# Side-chain edits at the interface of a nanobody and a fatty-acid binding protein

The surface covered by this nanobody spans a largely hydrophobic helical region, neighbouring strands, and loops that carry threonines and basic residues. It belongs to a cytosolic fatty-acid binding protein domain from the tapeworm family Hymenolepididae.

Target sequence: MEPFIGCWKYQTHENFDKFLNCVGVPYLISKIAVRMPASLSFARTENPDEYRTELSTITKTTGGIFKVGEGFQESTMRGGFMDSKIWLEDGVMKQEQNTDKGLIRTTRKIEGDTMFVTYNVGNIDSSQTYVKTS

Starting nanobody: QVQLQESGGGLVQAGGSLRLSCAASGSIASKLPIGWYRQAPGKEREFVATIFSGGITYYADSVKGRFTISRDNAKNTVYLQMNSLKPEDTAVYYCAVLEFDYLTWEIFADYWGQGTQVTVSS

Numbering is sequential along each chain and follows no antibody scheme. All structures and changes in binding are computed, and none is confirmed by measurement. Each variant is made by editing the template, the best binder so far.

## Y58→W and V97→T

Binder Y58, in CDR2, lies against target L28, K31, I32 and R35 and hydrogen-bonds to R35, while framework V97 grazes target T59. The pair is flagged for a possible large loss of affinity. No reliable pose emerges, so contacts cannot explain the result, although tryptophan may be too bulky here.

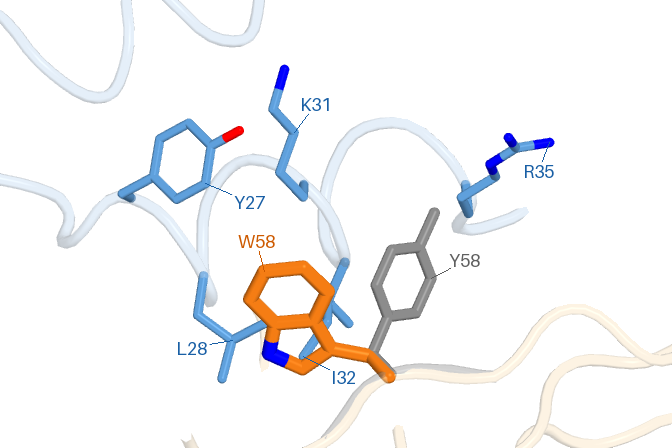
Y58→W, laid onto the earlier pose near target L28, K31, I32 and R35, with the old side chain gray, the new one orange and target residues blue. Throughout, dashed lines are the polar contacts of just the one model drawn; the description keeps to bonds found in a majority of the models.

## Y58→F and W105→F

Y58 loses its hydroxyl beside target R35. In CDR3, the outgoing W105 contacts target F19, L20, V23, K101, I104 and V121. Once these edits are introduced, the predicted interaction strengthens, and this variant becomes the template.

F58 keeps its neighbours without the hydrogen bond, suggesting that the ring matters more than the hydroxyl. F105 exchanges target V121 for V25, and binder D101 gains a hydrogen bond to the backbone of target M77. Neither edit can be credited alone.

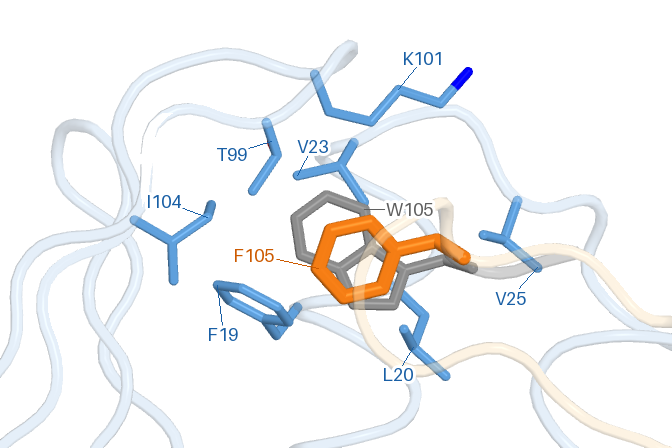
W105→F among target F19, L20, V23, V25, K101 and I104.

## Y102→V and F105→I

In CDR3, Y102 meets target F16, A38 and L55, and F105 occupies the patch around target V23. Introduced together, the edits give a lower predicted affinity. V102 touches only target Y119, and I105 retains only target L20 and V25. These smaller, branched side chains probably cover the hydrophobic surface less well.

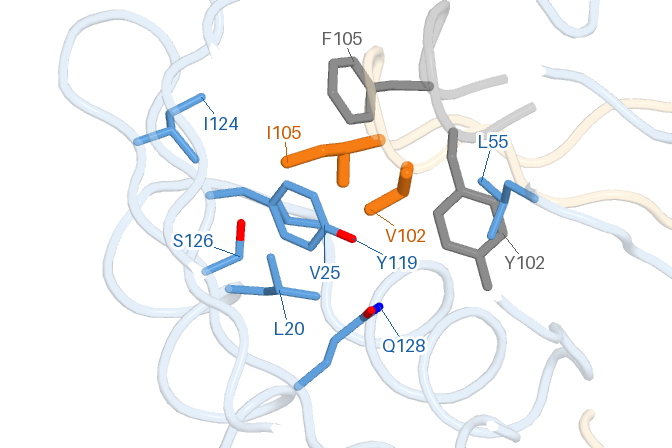
Y102→V and F105→I with target L20, V25, L55 and Y119.

## T50→R and F108→Q

T50, in CDR2, rests on target I32, and F108, in CDR3, on target K60, M77 and R78. As for these edits, the binder ends up binding far worse in the model. Its placement is too uncertain to assign contacts, but a long, charged arginine may fit poorly against isoleucine.

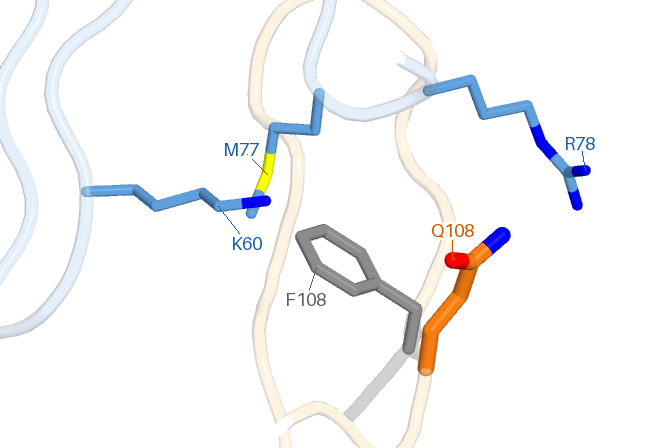
F108→Q beside target K60, M77 and R78.

## I28→A and L103→S

I28, in CDR1, touches target I58, while L103, in CDR3, touches target E74, T76 and M82. With both shortened, the binder is expected to bind about as tightly, and the template stays. A28 only brushes target I58, and S103 keeps target M82. A new hydrogen bond from binder Y102 to target Q128 may offset the lost packing.

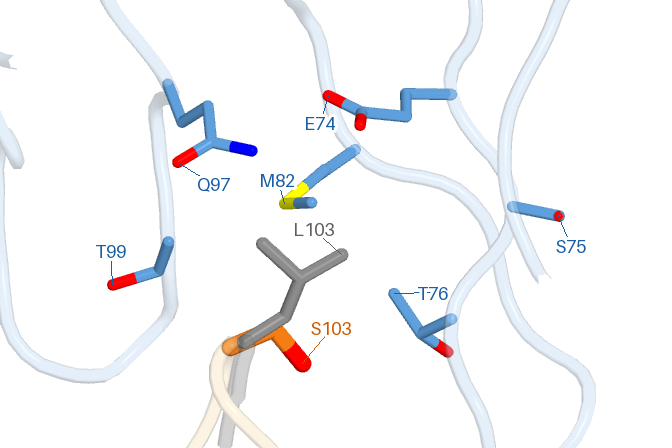
L103→S near target E74, T76 and M82.

## E106→K and F108→Y

In CDR3, E106 lightly touches target R78, and F108 lies across target K60, M77 and R78. The prediction flags a large loss of affinity. K106 has no lasting partner, and Y108 keeps only target R78, which gains a salt bridge to binder D110. Lost packing, including that of binder F100 against target M36, may be the cost on this template.

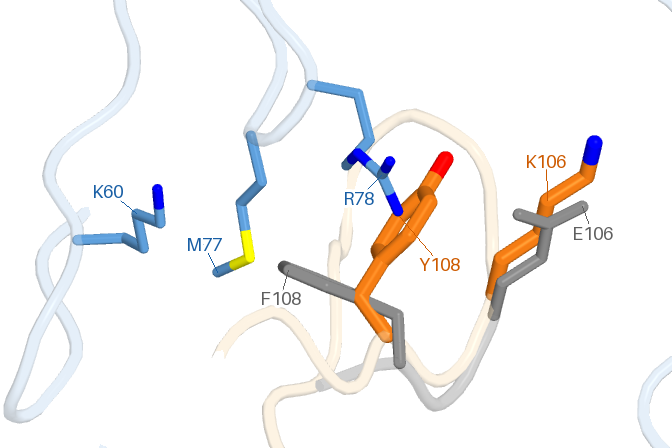
E106→K and F108→Y with target K60, M77 and R78.

## K31→Y and L98→N

Binder K31, in CDR1, skims target I58, and L98, in CDR3, skims target I32 and M36. Once both are replaced, the modelled interaction weakens sharply. There is no dependable pose, and such light original contacts do not explain the loss. L98 may help support the loop.

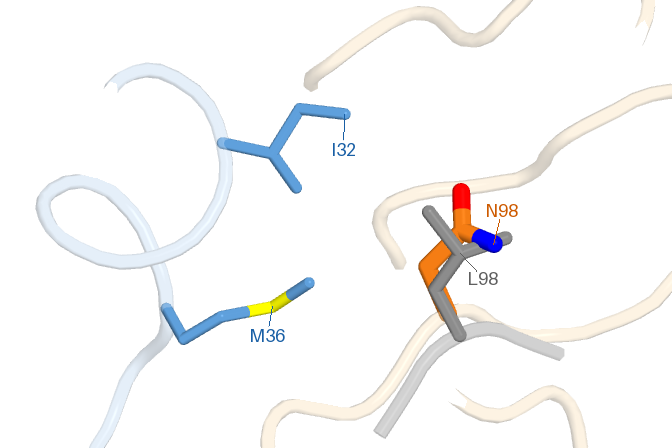
L98→N near target I32 and M36.

## F58→A and F105→W

Binder F58 covers target L28, K31, I32 and R35, and F105 sits by target V23 and V25. These edits give a severely compromised predicted affinity. A58 scarcely reaches target L28 and I32, whereas W105 keeps most of its patch. Because the starting design also has W105, the missing ring at 58 is the likelier main cause.

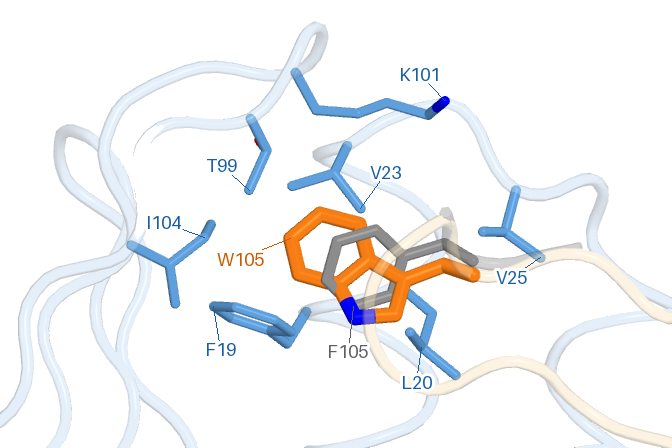
F105→W among target F19, L20, V23, V25 and I104.

## F105→L and D110→E

Binder F105 contacts target F19, L20, V23, V25, K101 and I104, while D110, also in CDR3, rests against target K60 and forms a salt bridge with it. The edited binder ends up with much weaker predicted binding. L105 keeps only target V23 and V25, and E110 holds the bridge without the packing. Binder D101 also loses its hydrogen bond, so CDR3 as a whole may be seated less well.

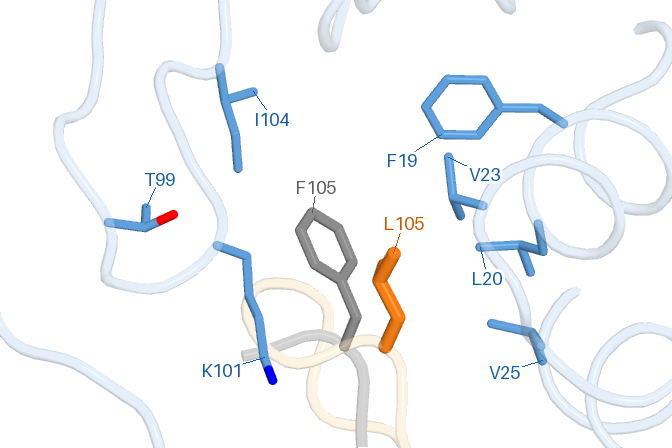
F105→L with target F19, L20, V23 and V25.

## L98→Y and E99→V

In CDR3, L98 grazes target I32 and M36, while E99 hydrogen-bonds to target T57 and T59 and touches K60. With these edits, the binder is expected to bind far less tightly. Y98 meets target M36, and V99 meets target K60 and M77. Valine cannot hydrogen-bond to the threonines, a plausible cause, though the larger residue at 98 may contribute.

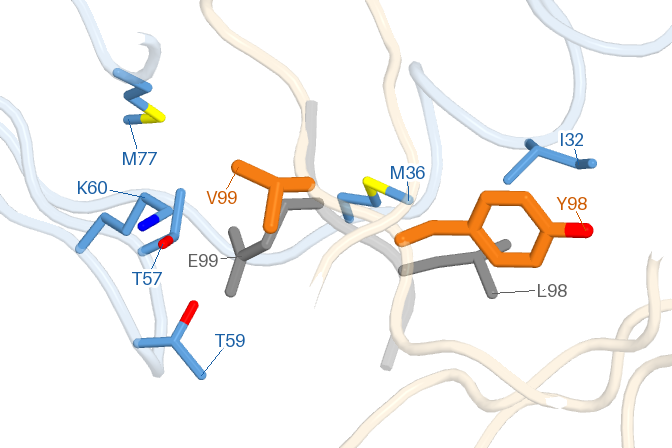
L98→Y and E99→V near target M36, T57, T59 and K60.

## L32→A and Y102→W

Binder L32, in CDR1, contacts target I58, and Y102 contacts target F16, A38 and L55. The pair is flagged for a possible affinity gain and enters the template.

A32 largely withdraws from target I58, while W102 keeps the tyrosine's partners and adds target Y10. The larger ring probably fills this hydrophobic site better, although its effect is not isolated. Binder E99 also gains a hydrogen bond to the backbone of target T59.

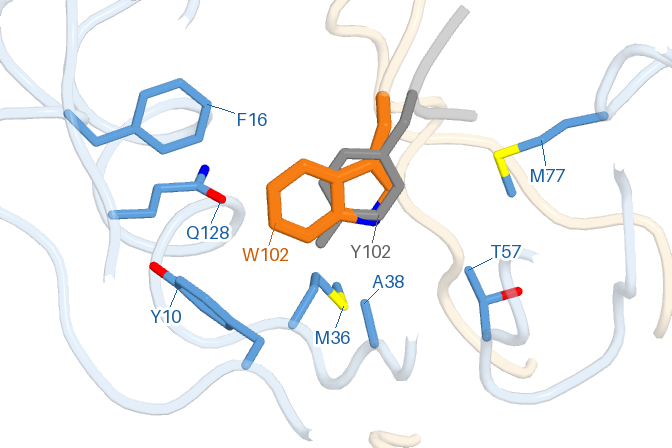
Y102→W among target Y10, F16, M36 and A38.

## G54→D and I107→L

G54, in CDR2, has no persistent partner, and I107, in CDR3, touches target I29. Once these edits are introduced, the computed interaction strengthens, and both are carried forward.

L107 still meets target I29, and D54 comes just within reach of target R35, a complementary charge. Binder D101 gains hydrogen bonds to the backbone of target M77 and R78, although W102 leaves target Y10 and A38. Charge attraction and a resettled CDR3 could each contribute.

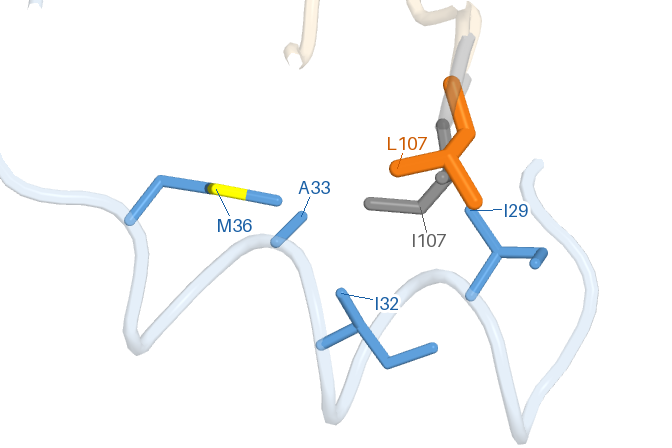
I107→L beside target I29, I32, A33 and M36.

## K31→E and F105→G

Binder K31 brushes target I58, and F105 now contacts target L20, V23, V25, T99, K101 and I104. The edits give a roughly conserved predicted affinity and are not retained. E31 stays marginal, G105 merely skims target V25 and I29, and binder D101 loses its backbone partners. Binder P33, E99 and W102 gain packing, but the contacts do not fully explain why removing the ring costs so little.

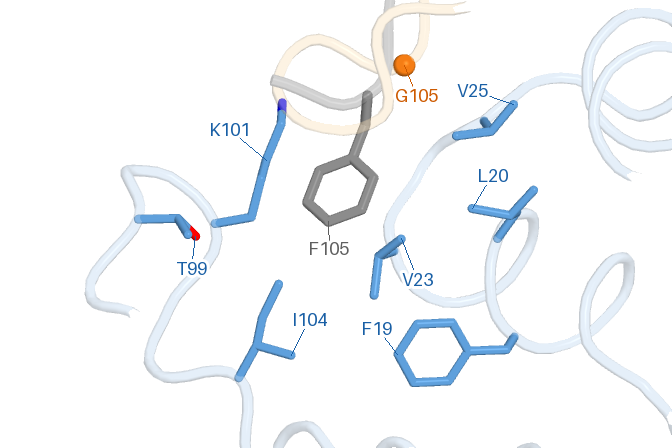
F105→G with target L20, V23, V25, K101 and I104.

## F52→L and Y111→F

F52, in CDR2, lies on target I32, R35 and M36, and Y111, in CDR3, on target T59. As for this pair, the binder is predicted to bind about as well as before, leaving the template unchanged. L52 gives up only target M36, and F111 keeps target T59. Conservative hydrophobic replacements appear adequate here.

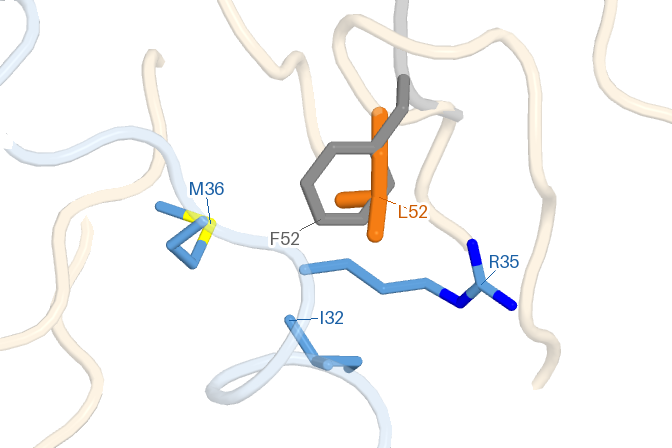
F52→L against target I32, R35 and M36.

## F100→L and W102→Y

In CDR3, F100 touches target L20, V25, I29 and A33, and W102 touches target F16 and L55. With these edits, the binder is expected to bind less tightly. L100 reaches only target A33 and M36. Y102 loses target F16 but contacts A38, L55, T57 and M77 and hydrogen-bonds to the P37 backbone. These additions apparently do not make up for the reduced aromatic surface.

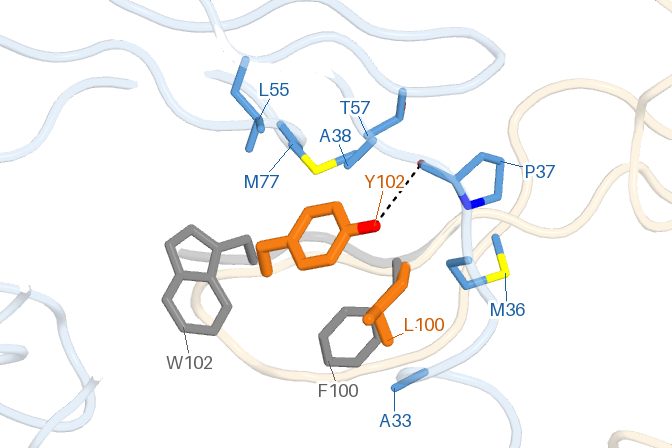
F100→L and W102→Y near target A33, M36, P37, A38 and L55.

## I28→L and Y59→G

Binder I28 rests on target I58, and Y59, in CDR2, grazes target L28. The pair is flagged as possibly neutral for affinity, and the template stands. The new leucine contacts target I58 and T59, while G59 remains at the fringe, consistent with tolerant positions at the rim.

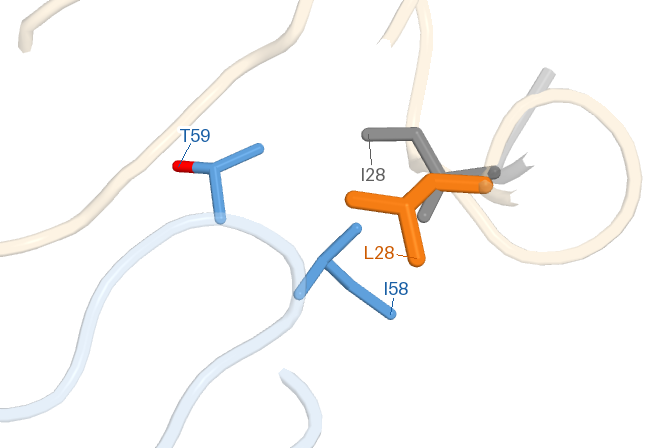
I28→L beside target I58 and T59.

## A32→L and I56→Q

Binder A32 just reaches target I58, and I56, in CDR2, lies along target R35. Once both are edited, the predicted interaction persists essentially unaltered, and neither edit is kept. L32 regains target I58 and Q56 retains target R35, but binder E99 loses its bond to the backbone of target T59. The effects may cancel.

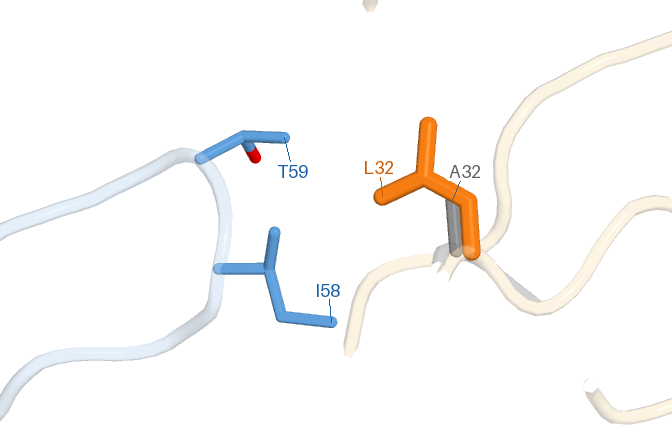
A32→L beside target I58 and T59.

## P33→T, E106→K and F108→Y

P33, in CDR1, touches target M36. Binder E106 now forms a salt bridge with target R78, and F108 covers target K60, M77 and R78. Together the edits give an improved predicted affinity and a new template.

T33 keeps target M36, K106 has no stable contact, and binder D110 gains a bridge to target R78. Y108 holds target M77 as well as R78, unlike in the earlier, unfavorable variant with the same CDR3 pair. T33 may let the loops accommodate that pair, but the template has also changed in between.

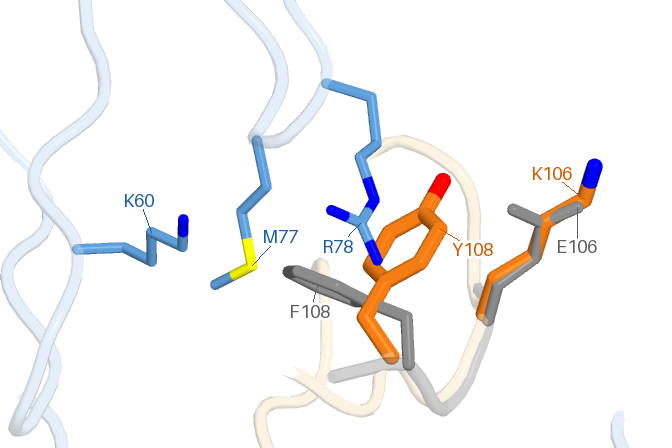
E106→K and F108→Y near target K60, M77 and R78.

## What the predictions favor

The best design carries L32→A, P33→T, G54→D, Y58→F, Y102→W, W105→F, E106→K, I107→L and F108→Y, and is predicted to bind far better than the start.

Final nanobody: QVQLQESGGGLVQAGGSLRLSCAASGSIASKATIGWYRQAPGKEREFVATIFSDGITFYADSVKGRFTISRDNAKNTVYLQMNSLKPEDTAVYYCAVLEFDWLTFKLYADYWGQGTQVTVSS

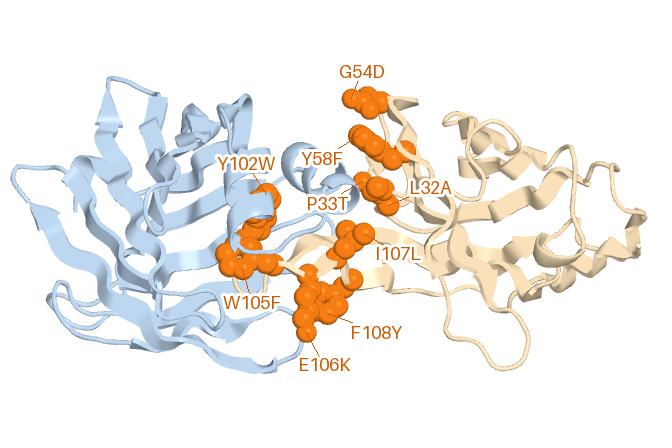
The final complex, with the target pale blue, the binder pale orange and side chains that differ from the start as orange spheres.

Since edits always come in groups, preferences at single positions are inferences. The predictions favor aromatic side chains on the target's hydrophobic surfaces: binder F58 along the helix bearing target I32, F100 by target L20 and A33, and W102 by target F16 and L55. Phenylalanine at binder position 105 appears in every improved template, though the glycine variant suggests that it can be spared.

Around this core, the predictions favor acidic residues with polar partners: binder E99 with target T57 and T59, D110 with target K60 and R78, and D54 with target R35. At binder position 108, they favor a ring that stays on target M77. Binder positions 28, 52, 56, 59, 103 and 111 appear tolerant of the replacements tried.

The binder changes to avoid are those that accompany predicted losses: alanine or tryptophan at 58, arginine at 50, replacement of L98 or E99, smaller residues at 100 and 102, branched aliphatic residues at 105, glutamine at 108 and a longer acid at 110.